Nanobody variants against an ABM domain-containing protein

The target is an ABM domain-containing protein from Pseudomonadota: MFVLLVELQADQGRSEELESLLRSLVALAEHEPGTLFYAVQRPQVETDTFVLYEYYEDKAAWETHMNSEPVQNKIKCFESLLKVSPKIIFHDVVSATAISNGPRT

The starting nanobody, numbered sequentially along its chain: QVQLVESGGGLVQPGGSLRLSCAASGFTISDNFMGWYRQAPGKQRELVARFSSSGRTVYADSVKGRFTISGDNAKNTVYLQMNSLKPEDTAVYYCNAQIFRDDGIAYLLMYWGQGTQVTVSS

Predicted starting complex, target first:
């Protein structure tokens, strides 16, 4: 499993535009076979910050997502919408419940 | 310091070929996402081709079968071989790098070259 946390900071006055873009990324991810979980959330305190949790089957699935033309068409907009470069923390999974499967008998 | 320097643009007749080069410095192309984009007058910049370190490639539908992206890790250089050129391929072509600087915390950094003009006219 390949896991990353992404922090995005919207430029002043661009939070609604960034949120709309991120919702469209979630819609794309929903149909990507190797993308296991793709969530966009905001801190409960009012901020221009968005946090993404992204879980992929493996690194190759993440590279497929990143290389996808529809995804890249959205990511190119980050240059005009973000205050700073996206911050990314790659993770090793220590333990997790099942993401794509229900409980096994 | 990251730099991307494009070369190989020029004037060519329809049906001709050009090879664009993007010399990278300040990072290693083998571990990052590299791509070519283009912008025609009055249009938005659009993807032409990308590749990842795993060798996966993506092409815009308009260039499939005519253009080939490749890399030479020893020269730290990315190429775009453009064959069967058409007038609609006329644009400024930009090299792009998406770099993940990582020492435990990474940043997605995007870099663009200055561009190289390709003009296809009879």
């Amino acid at each position: 499993m390949f896991v990353l946390l992404v922090e995005l900071q919207a430029d002043q006055g661009r939070s609604e535009e960034l949120e709309s873009l991120l919702r469209s990324l979630v819609a794309l991810a929903e149909h990507e076979p190797g993308t296991l979980f793709y969530a966009v959330q905001r801190p409960q305190v009012e901020t221009d910050t968005f946090v993404l949790y992204e879980y992929y089957e493996d690194k190759a699935a993440w590279e497929t997502h990143m290389n996808s033309e529809p995804v890249q068409n959205k990511i190119k907009c980050f240059e005009s919408l973000l205050k700073v470069s996206p911050k990314i923390i790659f993770h090793d999974v220590v333990s997790a419940t099942a993401i794509s499967n229900g409980p096994r008998t | 310091q990251v730099q991307l320097v494009e070369s190989g643009g020029g004037l060519v007749q329809p049906g001709g070929s050009l090879r664009l080069s993007c010399a990278a410095s300040g990072f290693t192309i083998s571990d990052n996402f590299m791509g070519w984009y283009r912008q025609a007058p009055g249009k938005q910049r659009e993807l032409v081709a990308r590749f990842s370190s795993s060798g996966r490639t993506v092409y815009a539908d308009s260039v499939k079968g005519r253009f080939t992206i490749s890399g030479d890790n020893a020269k730290n250089t990315v190429y775009l071989q453009m064959n069967s050129l058409k007038p609609e391929d006329t644009a400024v072509y930009y090299c792009n790098a998406q770099i993940f600087r990582d020492d435990g915390i990474a940043y997605l950094l995007m870099y663009w070259g200055q561009g190289t003009q390709v003009t296809v006219s009879s």

All structures here came from modelling, and the binding effects were predicted from them rather than measured.

The first variant was M110K, in the binder's CDR3, where methionine had rested against the target's E79. It was expected to hurt binding, and the model could no longer place the binder reliably. Lysine might seem a natural partner for glutamate, but the uncharged, greasy methionine apparently suited this spot better.

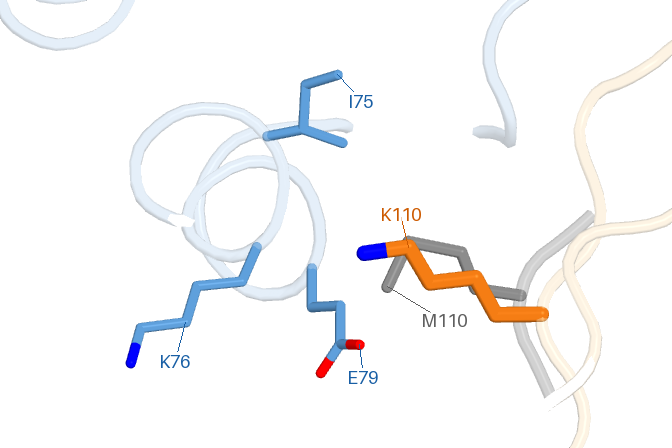
M110K near the target's I75, K76 and E79, with the old side chain in gray, the new in orange and target residues in blue. These views use one predicted model apiece and draw its polar contacts as dashes; the description keeps to bonds found in a majority of the models.

D102G replaced a CDR3 aspartate that had no consistent contact with the target. This was expected to help, and it became the running best. Glycine made no contact either, while the binder's R50 settled against the target's N67 and its A106 lost packing with the target's I88. These shifts hardly explain the gain, though glycine may have let the loop turn more easily.

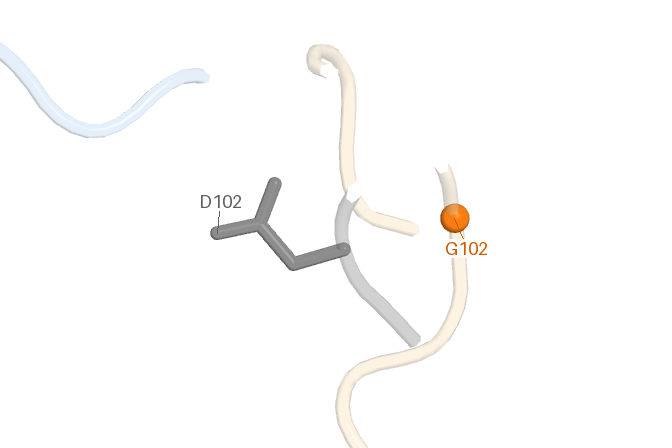
D102G, with the old binder laid onto the new pose and no target residue near enough to draw.

F33E/V58I/Q98L came next. In CDR1, F33 had covered the target's helix at W62, E63, M66 and N67, while V58 in CDR2 touched its N67 and Q98 in CDR3 hydrogen bonded to its Q72. The combination was expected to hurt badly, and no dependable binding geometry emerged. A negative charge beside the target's E63 and the removal of a hydrogen-bonding amide were both plausible causes.

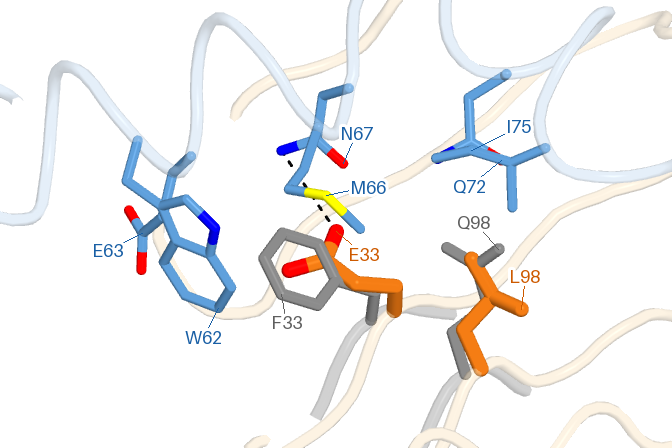
F33E and Q98L with the target's W62, E63, M66, N67, Q72 and I75.

F33L/R56Y/Y107K/L109V changed the same ring, along with R56, which skimmed the target's A60, T64 and N67, Y107, which lay on its K87, and L109, which grazed its S85. These replacements were expected to hurt severely. Leucine reached only the target's M66, Y56 met its T64, K107 left its K87 to brush S85 and P86, and V109 stayed peripheral. Thinner helix coverage or repulsion between the lysines could have been responsible.

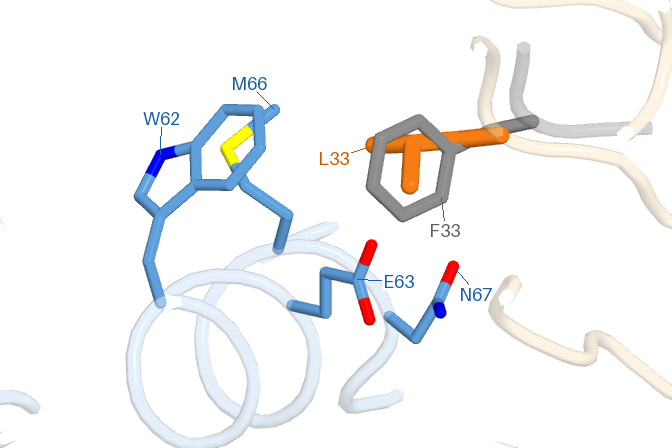
F33L with the target's W62, E63, M66 and N67.

I105V shortened a CDR3 side chain lying across the target's strand residues K87 and I89. It was expected to make little difference, and was not kept. Valine held both contacts, so the extra carbon seemed dispensable.

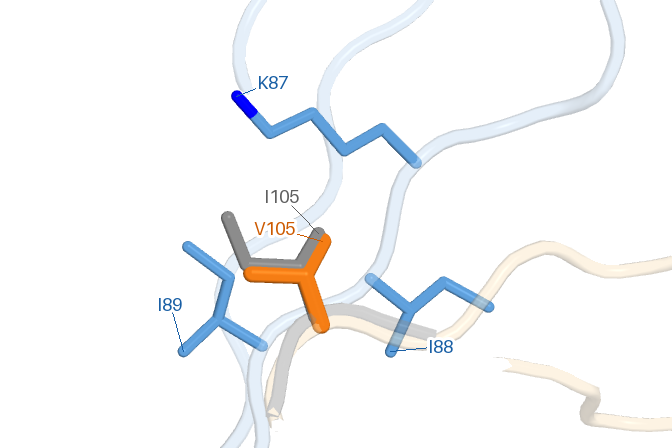
I105V with the target's K87, I88 and I89.

Q98H swapped out the glutamine that hydrogen bonded to the target's Q72. On its own, this was expected to hurt. Histidine only brushed the target's M66, Q72 and I75, probably because its rigid ring could not present a bonding group where the amide had.

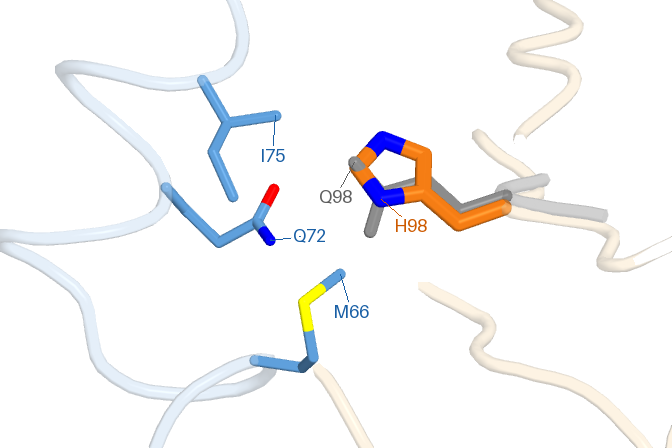
Q98H with the target's M66, Q72 and I75.

In CDR2, R50Y/S52A/S54A replaced an arginine that bonded to the target's N67 and leaned on its Q72, a serine loosely near its E63 and N67, and a serine bonded to its E63. The set was expected to hurt. Tyrosine kept the Q72 packing, but the bonds to N67 and E63 disappeared, as did the binder's F33 contact with E63. New framework contacts from Y37 and L47 apparently could not repay those losses.

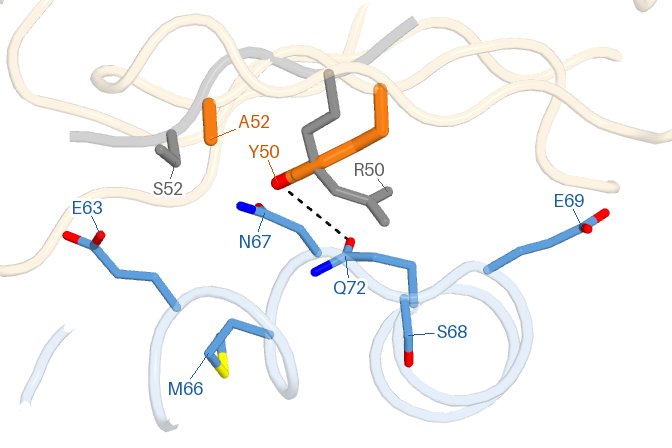
R50Y and S52A with the target's E63, M66, N67, S68, E69 and Q72.

F33V altered only the ring spanning the target's W62, E63, M66 and N67. It was expected to hurt binding. Valine made no lasting contact, the binder's S53 and S54 lost their bonds to the target's E63, and its F100 came away from the target's F90. Despite some new contacts elsewhere, this suggested that the large ring both filled the site and steadied its neighbours.

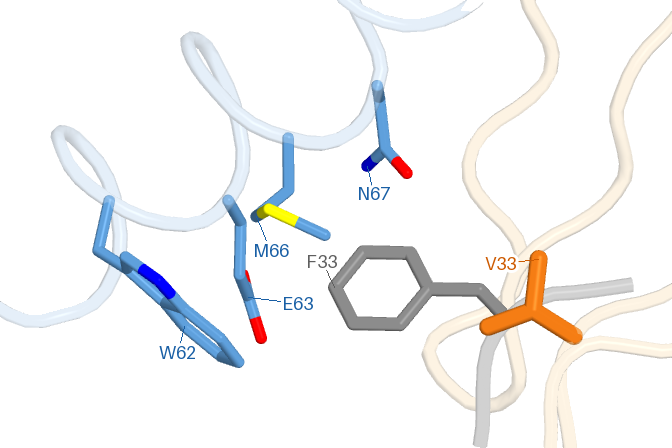
F33V with the target's W62, E63, M66 and N67.

A106V enlarged a CDR3 residue whose backbone hydrogen bonded to that of the target's I88. The replacement was expected to help, and joined D102G in the running best. Valine kept the bond and added packing against the target's F90. Its branched side chain likely buried more nonpolar surface while suiting the strand-like pairing.

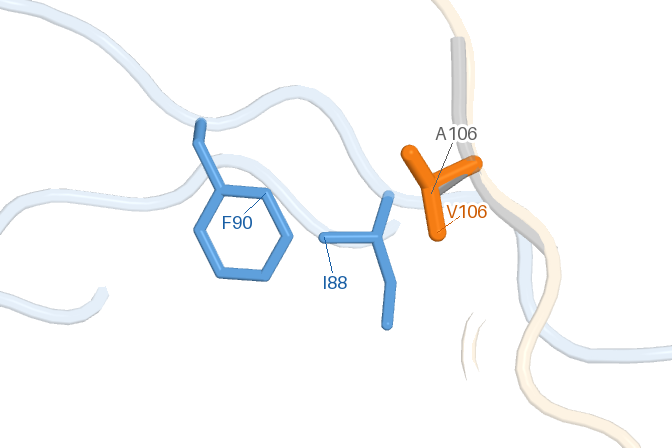
A106V with the target's I88 and F90.

S53T added a methyl group to a CDR2 serine bonded to the target's E63. Binding was expected to stay about the same, so serine remained. Threonine preserved the bond, suggesting that either small hydroxyl residue would serve.

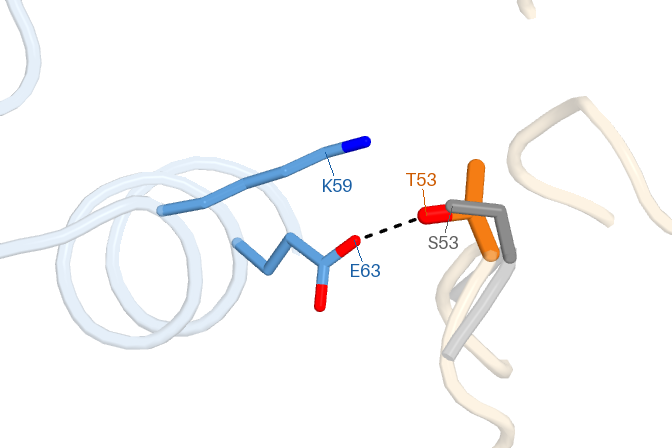
S53T with the target's K59 and E63.

F33Y put a hydroxyl on the ring covering the target's W62, E63, M66 and N67. This was expected to be roughly neutral, and the running best stood. Tyrosine pressed only against N67, and the binder's S53 lost its bond to the target's E63, while the binder's Y37 gained one to the target's Q72. The contacts did not clearly explain why so much rearrangement cost so little.

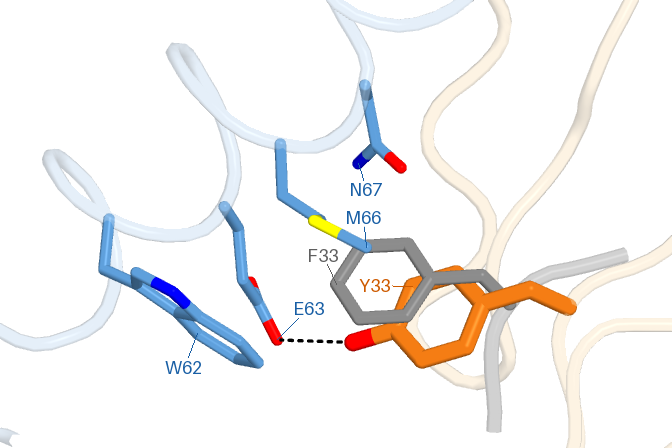
F33Y with the target's W62, E63, M66 and N67.

F33Y/R56V/Y107E/L108F paired that ring replacement with others. R56 had made a backbone bond to the target's N67, Y107 had rested on its S85 and K87, and L108 had both touched its P86 and bonded to that residue's backbone. Together they were expected to help, giving a new running best. E107 formed a salt bridge with the target's K87 and a hydrogen bond with its S85. F108 kept the P86 contacts and also reached the target's M66 and I75, whereas Y33 and V56 made only glancing contact. Charge pairing and a better filled hydrophobic patch were the likeliest gains, though neither was tested alone.

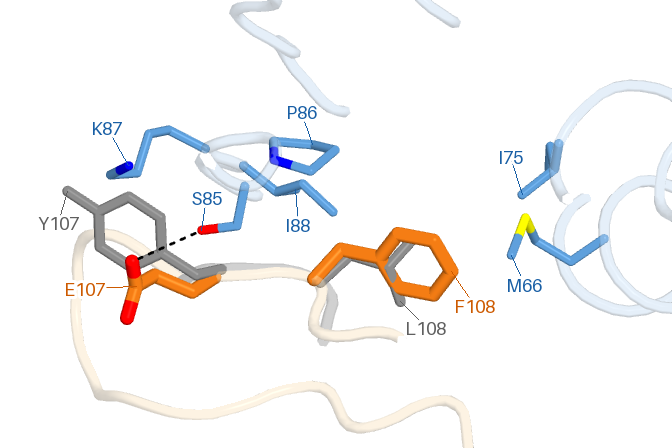
L108F and Y107E with the target's M66, I75, S85, P86, K87 and I88.

Y33F/V58A/Q98N followed. Y33 had been skimming the target's helix, V58 touching its N67 and Q98 bonding to its Q72. This variant was expected to help, and all of it was carried forward. Phenylalanine again covered the target's W62, E63, M66 and N67, and the binder's S52 and S53 gained bonds to E63. A58 and N98 preserved their predecessors' contacts. The helix face may have fitted more snugly, but no single replacement could take the credit.

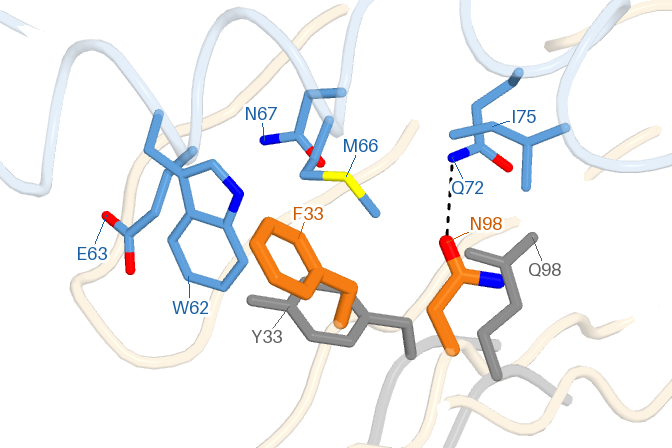
Y33F and Q98N with the target's W62, E63, M66, N67, Q72 and I75.

S53T/S54G/I105V/F108R changed two serines bonded to the target's E63, the isoleucine on its K87 and I89, and the ring against its M66, I75 and P86. A large loss was expected, with the set predicted to hurt far more than the milder failures. Both E63 bonds vanished, and R108 kept the backbone bond but packed only against I75, while V105 held its contacts. Since S53T and I105V had been harmless singly, suspicion fell on the missing hydroxyl at 54 and the charge in a hydrophobic patch.

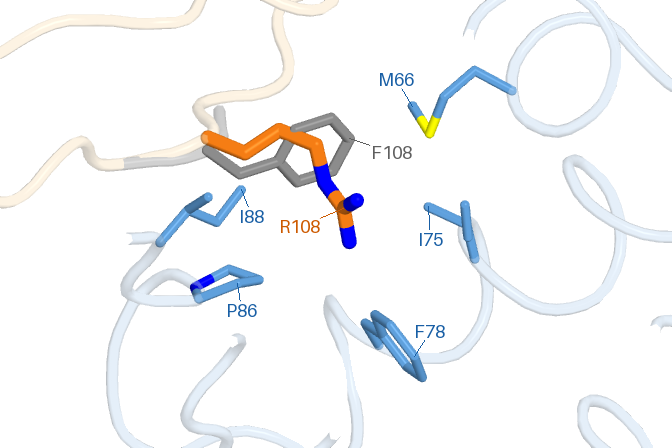
F108R with the target's M66, I75, F78, P86 and I88.

F51Y/V106F/M110F involved F51, which grazed the target's N67, V106, which sat against its I88 and F90, and M110, by then lying on its I75 and K76. Little net change was expected, and none was kept. Y51 stayed marginal, F106 retained the backbone bond and F90 contact but lost I88 packing, and F110 extended to the target's E79. Both CDR3 sites seemed to have room for a ring.

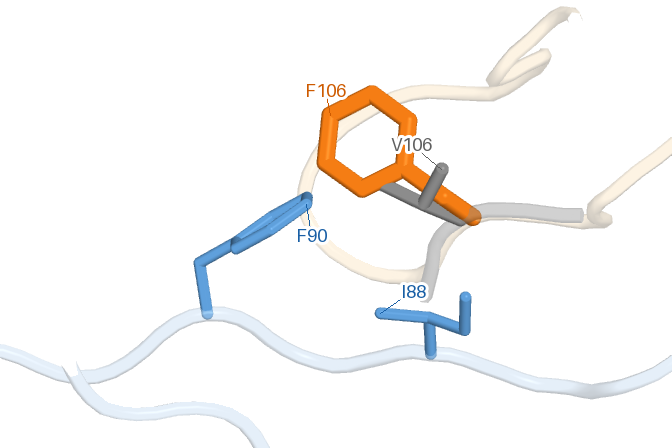
V106F with the target's I88 and F90.

G104S gave a side chain to a CDR3 glycine at the fringe of the target's I88 and I89. It was expected neither to help nor to hurt, and glycine stayed. Serine remained just as distant, presumably with little to grip.

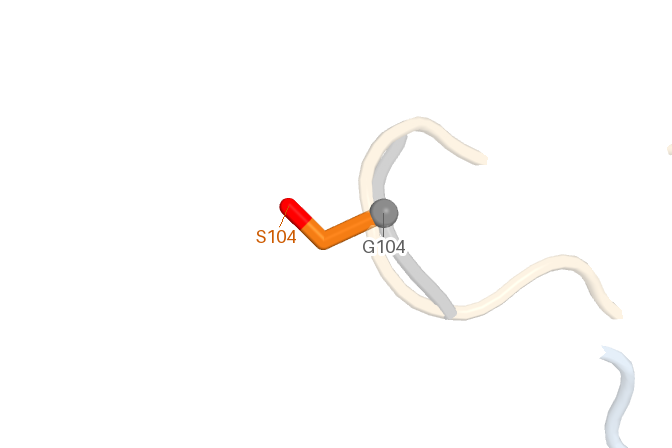
G104S, with no target residue near enough to draw.

G104R/I105L/F108V replaced that glycine, the isoleucine on the target's K87 and I89, and the ring against its M66, I75 and P86. This was expected to hurt. R104 and L105 behaved like their predecessors, but V108 touched the target's P86 and I88 without reaching M66 or I75. The binder's S53 and N98 also lost their hydrogen bonds. Valine was probably too short to bridge the patch.

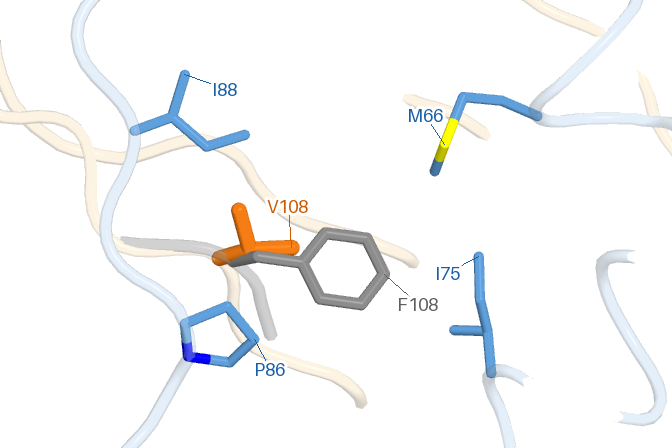
F108V with the target's M66, I75, P86 and I88.

F100I removed a CDR3 ring nestled among the target's W62, I88 and F90. The replacement was expected to hurt. Isoleucine touched only F90, suggesting that hydrophobicity alone could not stand in for a broad aromatic face linking helix and strand.

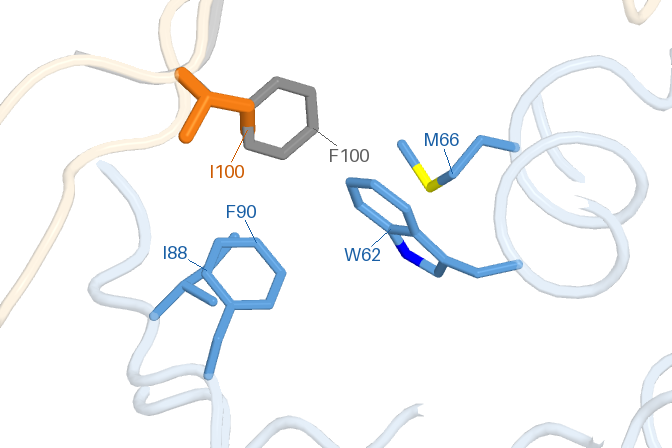
F100I with the target's W62, M66, I88 and F90.

F51V/S52T/V56I/N96S changed F51 and N96, which lightly touched the target's N67 and Q72 respectively, S52, bonded to its E63, and V56, which lay on its A60 and E63 and made a backbone bond to N67. Binding was expected to be essentially unchanged, so the running best stood. T52 and I56 kept the old contacts, with T52 also meeting N67 as the binder's F33 left it. V51 stayed marginal and S96 lost touch. Conservative or peripheral changes here appeared to be tolerated.

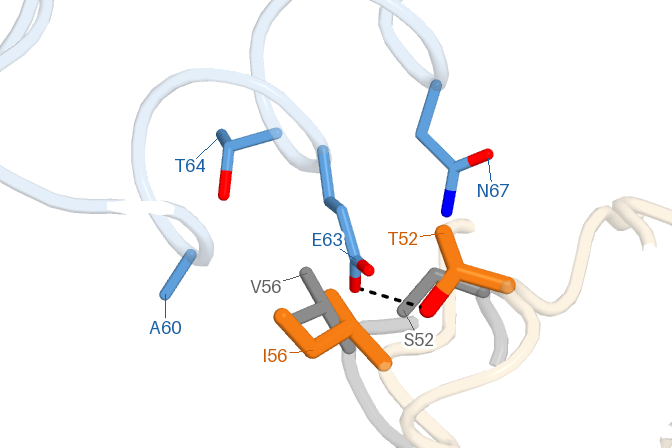
V56I and S52T with the target's A60, E63, T64 and N67.

The best design overall carried R56V/V58A/Q98N/D102G/A106V/Y107E/L108F. It had a confidently modelled interface and was expected to bind far better than the start.

Its sequence: QVQLVESGGGLVQPGGSLRLSCAASGFTISDNFMGWYRQAPGKQRELVARFSSSGVTAYADSVKGRFTISGDNAKNTVYLQMNSLKPEDTAVYYCNANIFRGDGIVEFLMYWGQGTQVTVSS

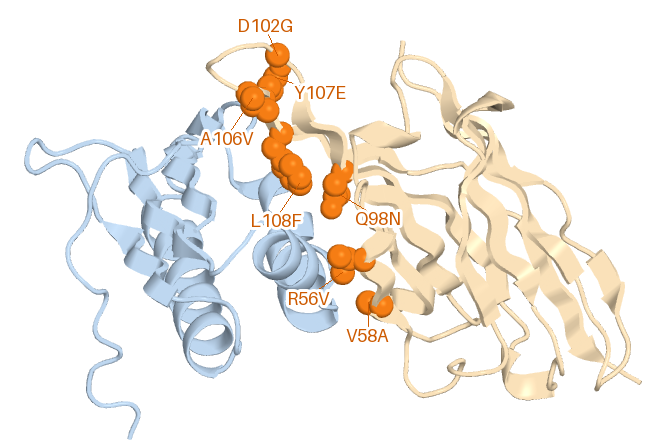
The final complex, with the target in pale blue, the binder in pale orange and side chains that differ from the start as orange spheres.

For this target, the predictions favored aromatic bulk at three binder positions: F33 over the helix around the target's W62 and M66, F100 among its W62, I88 and F90, and F108 across its M66, I75 and P86. They favored backbone pairing from binder positions 106 and 108 to the target's I88 and P86, with a hydrophobic side chain larger than alanine at 106 and flexible glycine at 102.

On the polar side, they favored small hydroxyl residues at binder positions 52 to 54 for the target's E63, R50 for its N67 and Q72, and an amide at 98 for Q72. Glutamate at 107 suited the target's S85 and K87, although the salt bridge did not persist in the final model. The predictions argued against smaller side chains at 33 or 100, histidine at 98 and lysine at 110. Less certainly, because other replacements came with them, they also argued against shrinking 108, charge at 33 or 108, and lysine at 107.